# Shaping a minibinder against SsgA

The target is SsgA, a sporulation and cell division protein from Streptomyces.

Target sequence: MTCRTLVRLVQDQEYPQATTDLRYDSAEPFSVGLEFNVGSDRSVEWTFGRELLVSGLRRLSGFGDVQIWPSRIRGAELVFISLHSGDSTDLVAAPAIVIKAFLERTLAVVPLGEETRYLDMQSATARLLNET

Starting binder, 93 residues: MSISKKKIEKAKKKILEEIDKFEKSNNGGEEAKEFKKAFKDFLKGKISREEVEEAATDFLQKFARKYGKHSTKPHKDAMEIIKLFFALLNLLK

Here is the predicted structure of the unmutated complex.
């Protein structure tokens, strides 16, 4: 499942738009994918927990490389995503309504707390027991 | 009928081996160390099934929050460990 949207990159008082893909695969039910600058040679892809994005809609969330928090600026409801990698940090602002709609679609496919039901258990059992 | 006790013990060892490989192969294996401790505690009966399931979920989410840019392999390796873990839990029913 892929949802394409425009987000704002926060860069030295400039907020250029970037084409961004939000991805969810029920075979990896705990994770969401985020790819910035889709279609350019500077495209950047991140994978992180779906629950982090859910929590980030309500309050500052995340430890380590990814932080997500809600904000209201001039009446606009936004979700900020901070992505730290080595010496660089990318800061992205996305419309909260887009993030909410994406998450609602993922939750309709795989509800929170039911993610393990969507794992390929037959194949995993064979691998665990060395049965291929 | 049921899976033999010998096969279940082998499965437990395989999961521990995969966690150890993940720690050696991936920067930021600290999340794997926390899950490994919880898994061992569960096998000793020190924590409940529900508690170790939460630790497994936390491992995957904490790792995903720490690592990701141009590479999906560390996330796939972490997911594999979690899939094997839940397969084991199904065998222990």
């Amino acid at each position: 499942m892929t949802c394409r949207t425009l987000v704002r990159l926060v860069q030295d008082q400039e907020y250029p738009q970037a084409t961004t893909d939000l991805r969810y695969d029920s075979a990896e039910p705990f994770s969401v994918g985020l790819e910035f600058n889709v279609g350019s040679d500077r495209s950047v892809e991140w994978t992180f927990g779906r629950e982090l994005l859910v929590s980030g809609l309500r309050r500052l969330s995340g430890f380590g490389d990814v932080q997500i928090w809600p904000s209201r600026i001039r009446g606009a409801e936004l979700v900020f995503i901070s992505l730290h990698s080595g010496d660089s940090t990318d800061l992205v602002a996305a419309p909260a309504i887009v993030i909410k709609a994406f998450l609602e679609r993922t939750l309709a496919v795989v509800p929170l707390g039911e993610e393990t039901r969507y794992l390929d258990m037959q194949s995993a059992t064979a691998r665990l027991l060395n049965e291929t | 009928m049921s899976i033999s006790k010998k096969k279940i013990e082998k499965a437990k060892k395989k999961i521990l081996e995969e966690i150890d490989k993940f720690e050696k192969s991936n920067n930021g294996g600290e999340e794997a160390k926390e899950f490994k401790k919880a898994f061992k505690d569960f096998l000793k009966g020190k924590i409940s099934r529900e508690e170790v399931e939460e630790a497994a979920t936390d491992f995957l989410q904490k790792f995903a929050r720490k690592y990701g840019k141009h590479s999906t392999k560390p996330h796939k390796d972490a997911m594999e460990i979690i899939k094997l873990f839940f397969a084991l839990l199904n065998l222990l029913k």

The site on SsgA combines a helix bearing Ala124, Arg127 and Leu128 with a surface around Phe30, Thr47 and Glu51. All structures and binding outcomes here are computed estimates, and none has been measured.

Every mutation is in the binder, and each mutant is compared with its parent, the best design so far.

## 1. Ala11 to Ile

Problem: Following Ala11 to Ile, how does binding compare with the parent's?

Solution: It is predicted to be worse. Ala11, in helix 1, rests against target Leu128. The mutant has no reliable pose, perhaps because branched isoleucine needs more room.

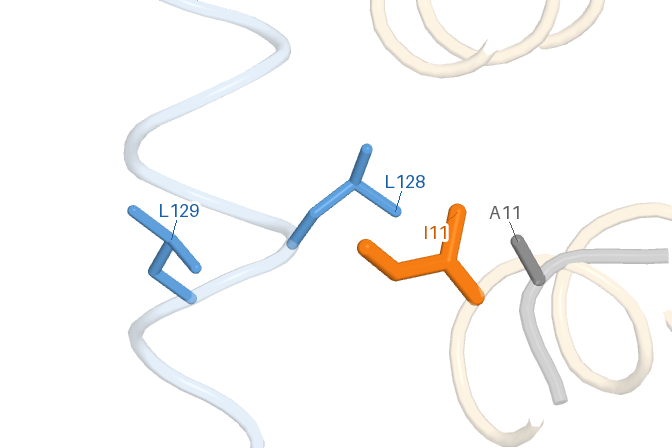
Ala11 to Ile near target Leu128 and Leu129, with the old side chain gray, the new orange and target residues blue. Each close-up shows one of several predicted models, with close polar atoms joined by dashes; a bond that most other predictions lack is treated as absent in the text.

## 2. Ala11 to Trp, Lys83 to Asp

Problem: If we make these mutations, do we lose affinity?

Solution: Yes, predicted affinity falls. Ala11 meets target Leu128, and Lys83, in helix 4, meets target Leu119. With the mutant's placement uncertain, either bulk or reversed charge could be responsible.

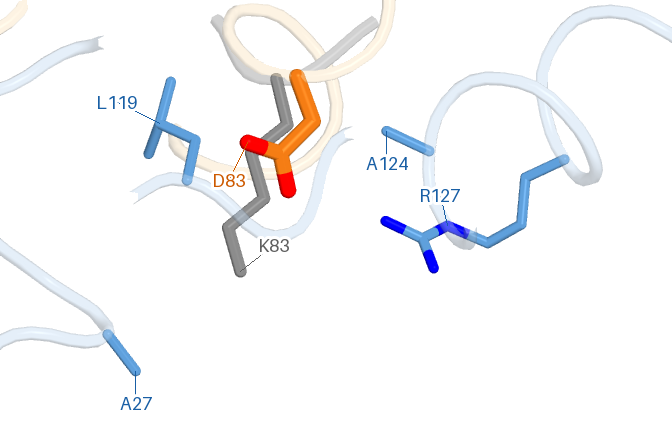
Lys83 to Asp, overlaid on the parent's pose, near target Leu119 and Arg127.

## 3. Phe86 to Leu, Ala87 to Leu

Problem: Does this mutant show enhanced affinity?

Solution: No, modelled affinity is diminished. In helix 4, Phe86 covers target Thr116, Leu119 and Met121, while Ala87 sits against target Ala124 and Thr125. No convincing complex emerges, possibly through lost aromatic packing or crowding.

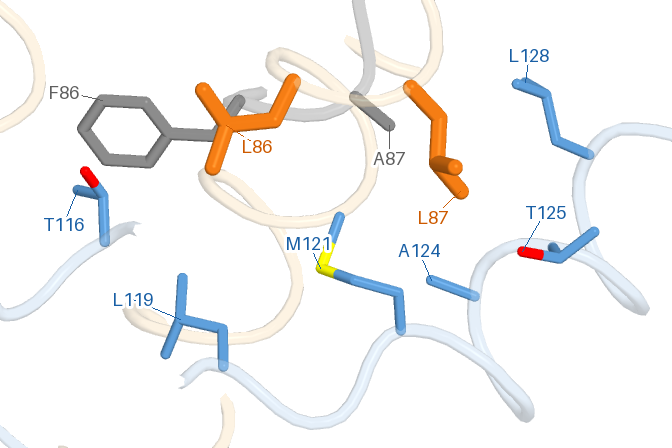
Phe86 to Leu and Ala87 to Leu near target Thr116, Met121 and Ala124.

## 4. Lys69 to Trp, Ala87 to Glu

Problem: How does this mutant compare with the parent?

Solution: It is expected to bind worse. Loop residue Lys69 only grazes target Trp46 and Ser85. The new contacts are uncertain, but a charged glutamate may fit poorly where Ala87 meets the target helix.

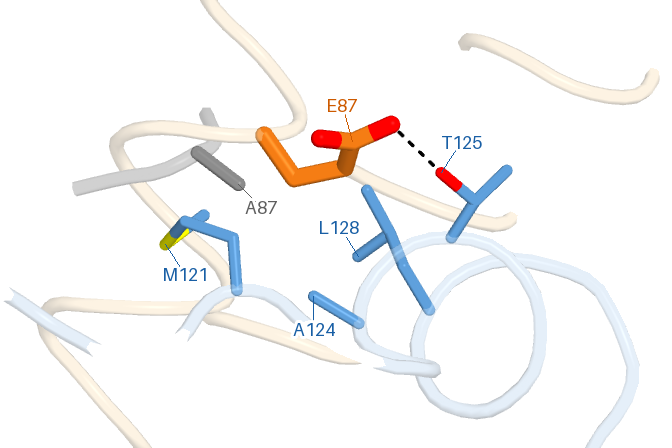
Ala87 to Glu near target Ala124 and Thr125.

## 5. Lys69 to Leu, His75 to Phe

Problem: Do these mutations cost affinity?

Solution: No, predicted affinity rises, and this becomes the parent. His75, in helix 4, lies against target Thr47, whereas Phe75 meets target Phe30, suggesting favorable aromatic packing. Leu69 only brushes the target. Binder Thr57 and Gln61 also gain hydrogen bonds to target Thr116 and Glu115, respectively. Neither mutation can be credited alone.

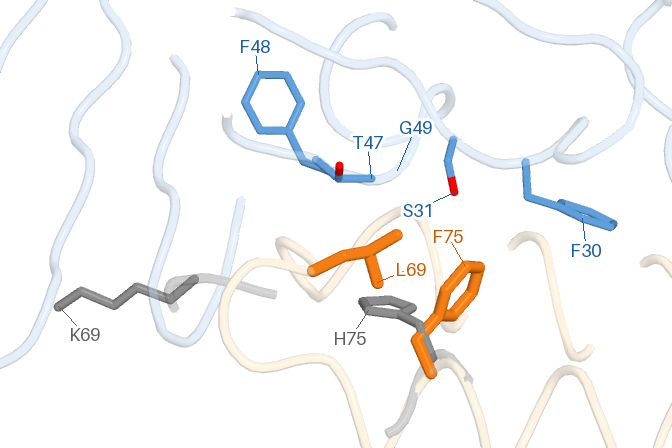
Lys69 to Leu and His75 to Phe near target Phe30 and Thr47, with the old binder overlaid on the new pose.

## 6. Leu69 to Val, Phe75 to Glu

Problem: Is affinity enhanced over the parent's?

Solution: No, computed affinity is diminished. Leu69 makes little contact, while Phe75 presses on target Phe30. The mutant cannot be placed confidently, plausibly because a carboxylate replaces a hydrophobic ring.

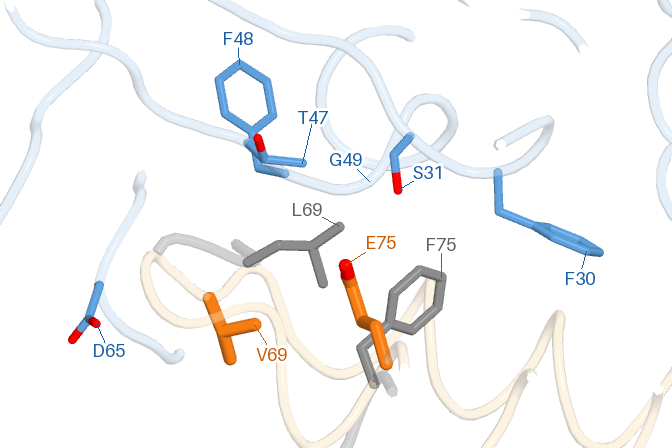
Leu69 to Val and Phe75 to Glu near target Phe30, Thr47 and Phe48.

## 7. Leu69 to Ile, Phe86 to Trp

Problem: Following these mutations, how does binding compare?

Solution: It is predicted to be far worse, with no dependable pose. Tryptophan may overfill Phe86's place against target Thr116 and Met121, or isoleucine may disturb the binder loop beside target Thr47.

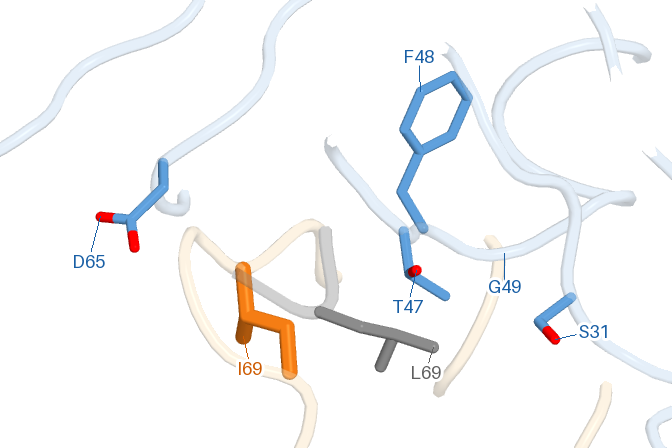
Leu69 to Ile near target Thr47 and Phe48.

## 8. Arg65 to Lys

Problem: If we change Arg65 to Lys, do we lose affinity?

Solution: No, we gain predicted affinity and a new parent. Lys65, in helix 3, still touches target Glu51 but lacks arginine's salt bridge. Binder Thr57 and Gln61 lose their hydrogen bonds, while binder Ala64 and Tyr67 gain backbone bonds to target Leu52 and Gly49, respectively. The smaller lysine may let the backbones approach.

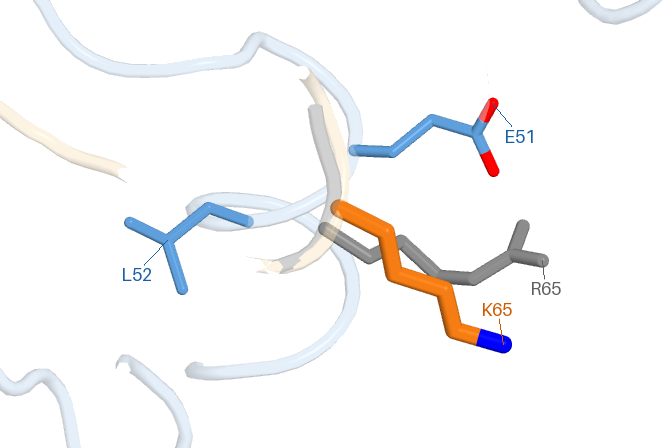
Arg65 to Lys near target Glu51 and Leu52.

## 9. Leu60 to Asn, Glu80 to Leu

Problem: Does this mutant show enhanced affinity?

Solution: No, modelled affinity is greatly diminished. Leu60, in helix 3, contacts target Phe30, and Glu80, in helix 4, forms a salt bridge with target Arg127. The new pose is unresolved, but each mutation removes chemistry that appears suited to its partner.

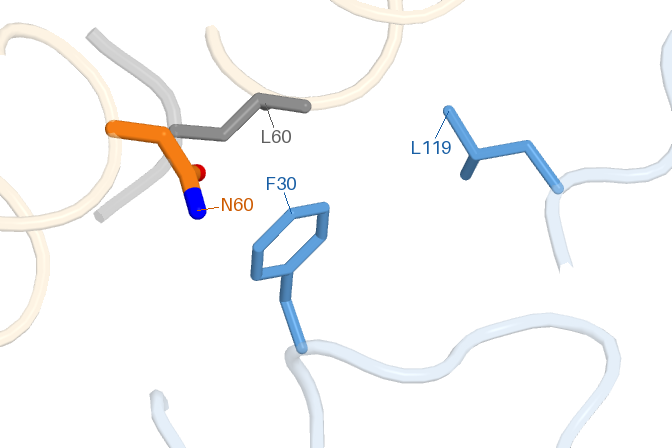
Leu60 to Asn near target Phe30 and Leu119.

## 10. Lys66 to Asn, His70 to Pro, Leu84 to Phe

Problem: How does this mutant compare with the parent?

Solution: It is predicted to bind better and becomes the parent. Each position keeps its partners: Asn66 with target Phe63, Pro70 with target Trp46, and Phe84 with target Arg127 and Leu128. The salt bridge to target Glu131 passes from binder Lys7 to Lys14. Proline may stiffen the loop and phenylalanine may pack more fully, but their contributions are not isolated.

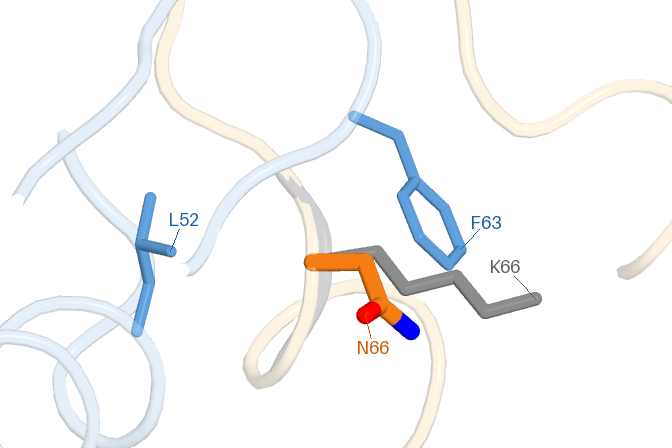
Lys66 to Asn near target Leu52 and Phe63.

## 11. Phe75 to Ala, Lys83 to Glu

Problem: Do we lose affinity with these mutations?

Solution: Yes, computed affinity falls sharply. Phe75 now lies across target Ser31, Thr47, Phe48 and Gly49, while Ala75 holds no lasting contact. Glu83 gains a salt bridge with target Arg127 but loses lysine's hydrogen bond to the backbone of target Asp120. The new charge pairing apparently cannot offset the losses.

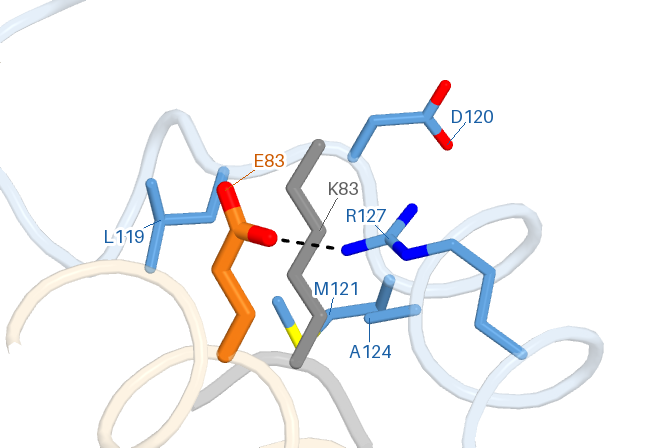
Lys83 to Glu near target Asp120 and Arg127.

## 12. Lys7 to Trp, Asn66 to Phe

Problem: Do these mutations enhance affinity?

Solution: No, expected affinity is much diminished, and no reliable complex emerges. Tryptophan replaces a lysine that skims target Leu129 and Thr132. Phenylalanine might disturb Asn66's backbone pairing with target Phe63, though the cause is unclear.

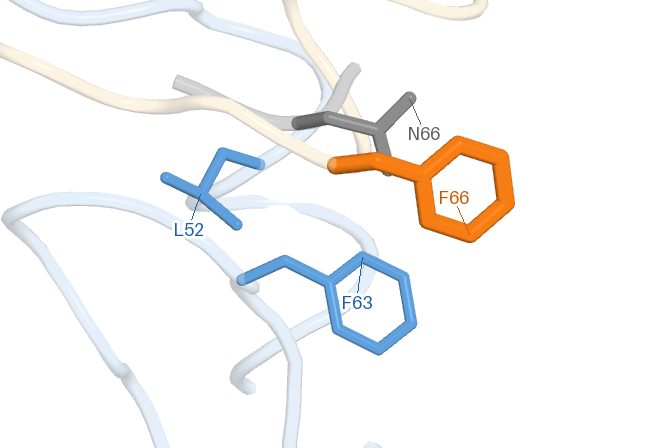
Asn66 to Phe near target Leu52 and Phe63.

## 13. Leu69 to Ser, Ile82 to Val

Problem: Following these mutations, how does binding compare?

Solution: It is predicted to be better, so both carry forward. Ser69 keeps leucine's backbone hydrogen bond with target Thr47, and Val82, like isoleucine, hardly reaches target Leu119. These contacts do not explain the gain.

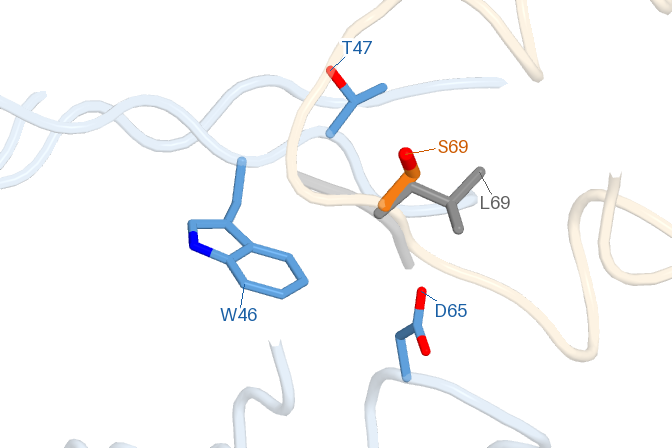
Leu69 to Ser near target Trp46 and Thr47.

## 14. Lys7 to Gln, Asp20 to Asn

Problem: If we make these mutations, does affinity fall?

Solution: No, predicted affinity is roughly kept, and the parent stays. Lys7, again paired with target Glu131, gives way to a glutamine with only glancing contacts, so that salt bridge seems dispensable. Binder position 20, also in helix 1, has no stable target contact either way.

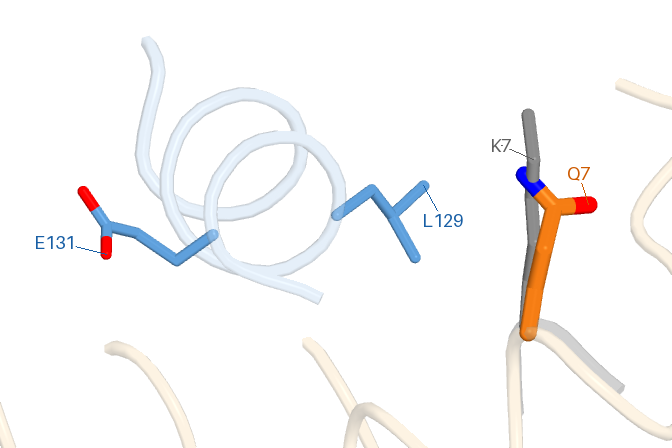
Lys7 to Gln near target Leu129 and Glu131.

## 15. Ala11 to Leu, Asn27 to Lys, Lys65 to Leu

Problem: Does this mutant show enhanced affinity?

Solution: No, modelled affinity drops steeply, leaving the pose uncertain. Leu11 may crowd target Leu128, and Leu65 removes a positive charge beside target Glu51. Loop residue Asn27 only skirts target Gly64 and Asp65, but its mutation could also contribute.

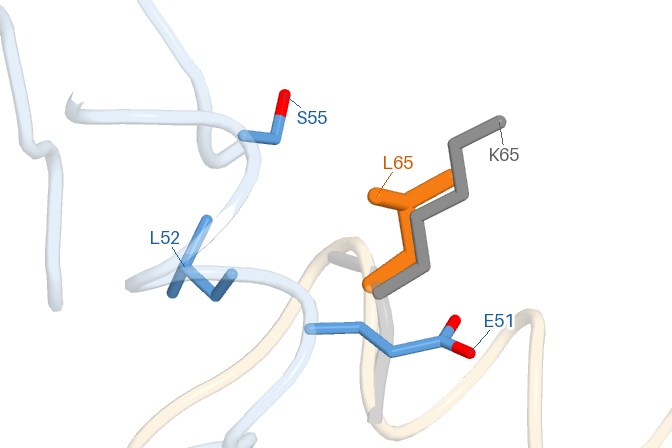
Lys65 to Leu near target Glu51 and Leu52.

## 16. Thr57 to Lys, Gln61 to Lys, Lys83 to Ser

Problem: How does this mutant compare with the parent?

Solution: It is predicted to bind comparably, and the parent stays. Lys57 loosens contact with target Thr116, and binder position 61 remains peripheral. Ser83 gives up close contact with target Leu119, Asp120 and Met121, though removing a positive charge near target Arg127 may compensate.

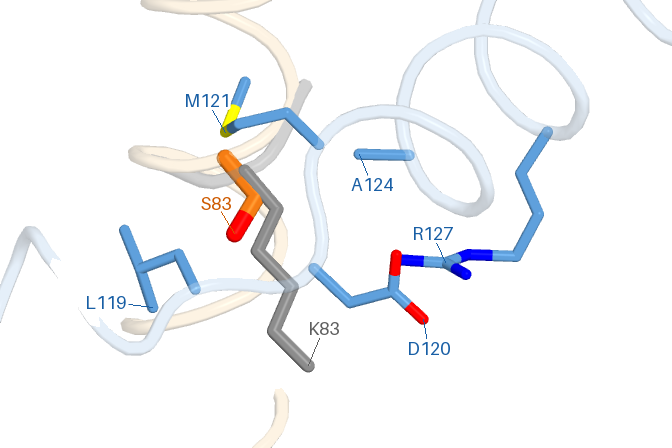
Lys83 to Ser near target Leu119, Asp120 and Arg127.

## What SsgA wants from a binder

The best design is mutant 13, predicted to bind far better than the start. It carries Arg65 to Lys, Lys66 to Asn, Lys69 to Ser, His70 to Pro, His75 to Phe, Ile82 to Val and Leu84 to Phe.

Final sequence: MSISKKKIEKAKKKILEEIDKFEKSNNGGEEAKEFKKAFKDFLKGKISREEVEEAATDFLQKFAKNYGSPSTKPFKDAMEIVKFFFALLNLLK

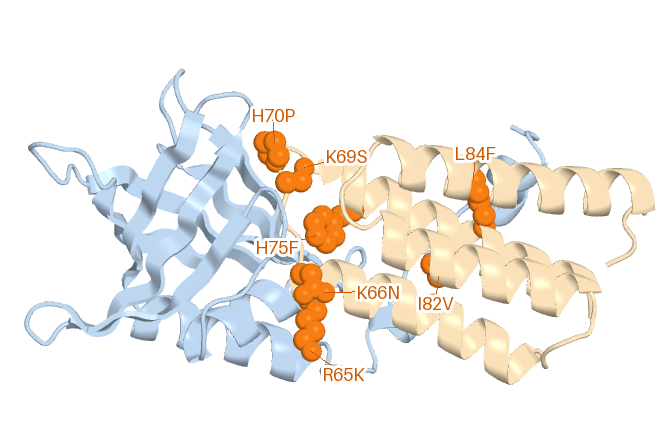
The final complex, with the target pale blue, the binder pale orange and side chains that differ from the start as orange spheres.

The predictions favor a binder whose residues 64 to 69 pair backbone to backbone with target Thr47, Gly49, Leu52 and Phe63, with lysine preferred to arginine at binder position 65. They also favor hydrophobic packing: Phe75 over the target strand at Thr47 to Gly49, Leu60 on target Phe30, Pro70 on target Trp46, and Phe84 on the target helix, where binder Glu80 pairs with target Arg127.

Although most of the evidence comes from combined mutations, the predictions favor keeping binder Ala11 and Ala87 small and retaining Phe86, while positions 7, 57 and 61 appear more tolerant. They argue against a small or acidic residue at binder position 75, a polar one at 60, and an aromatic one at 66.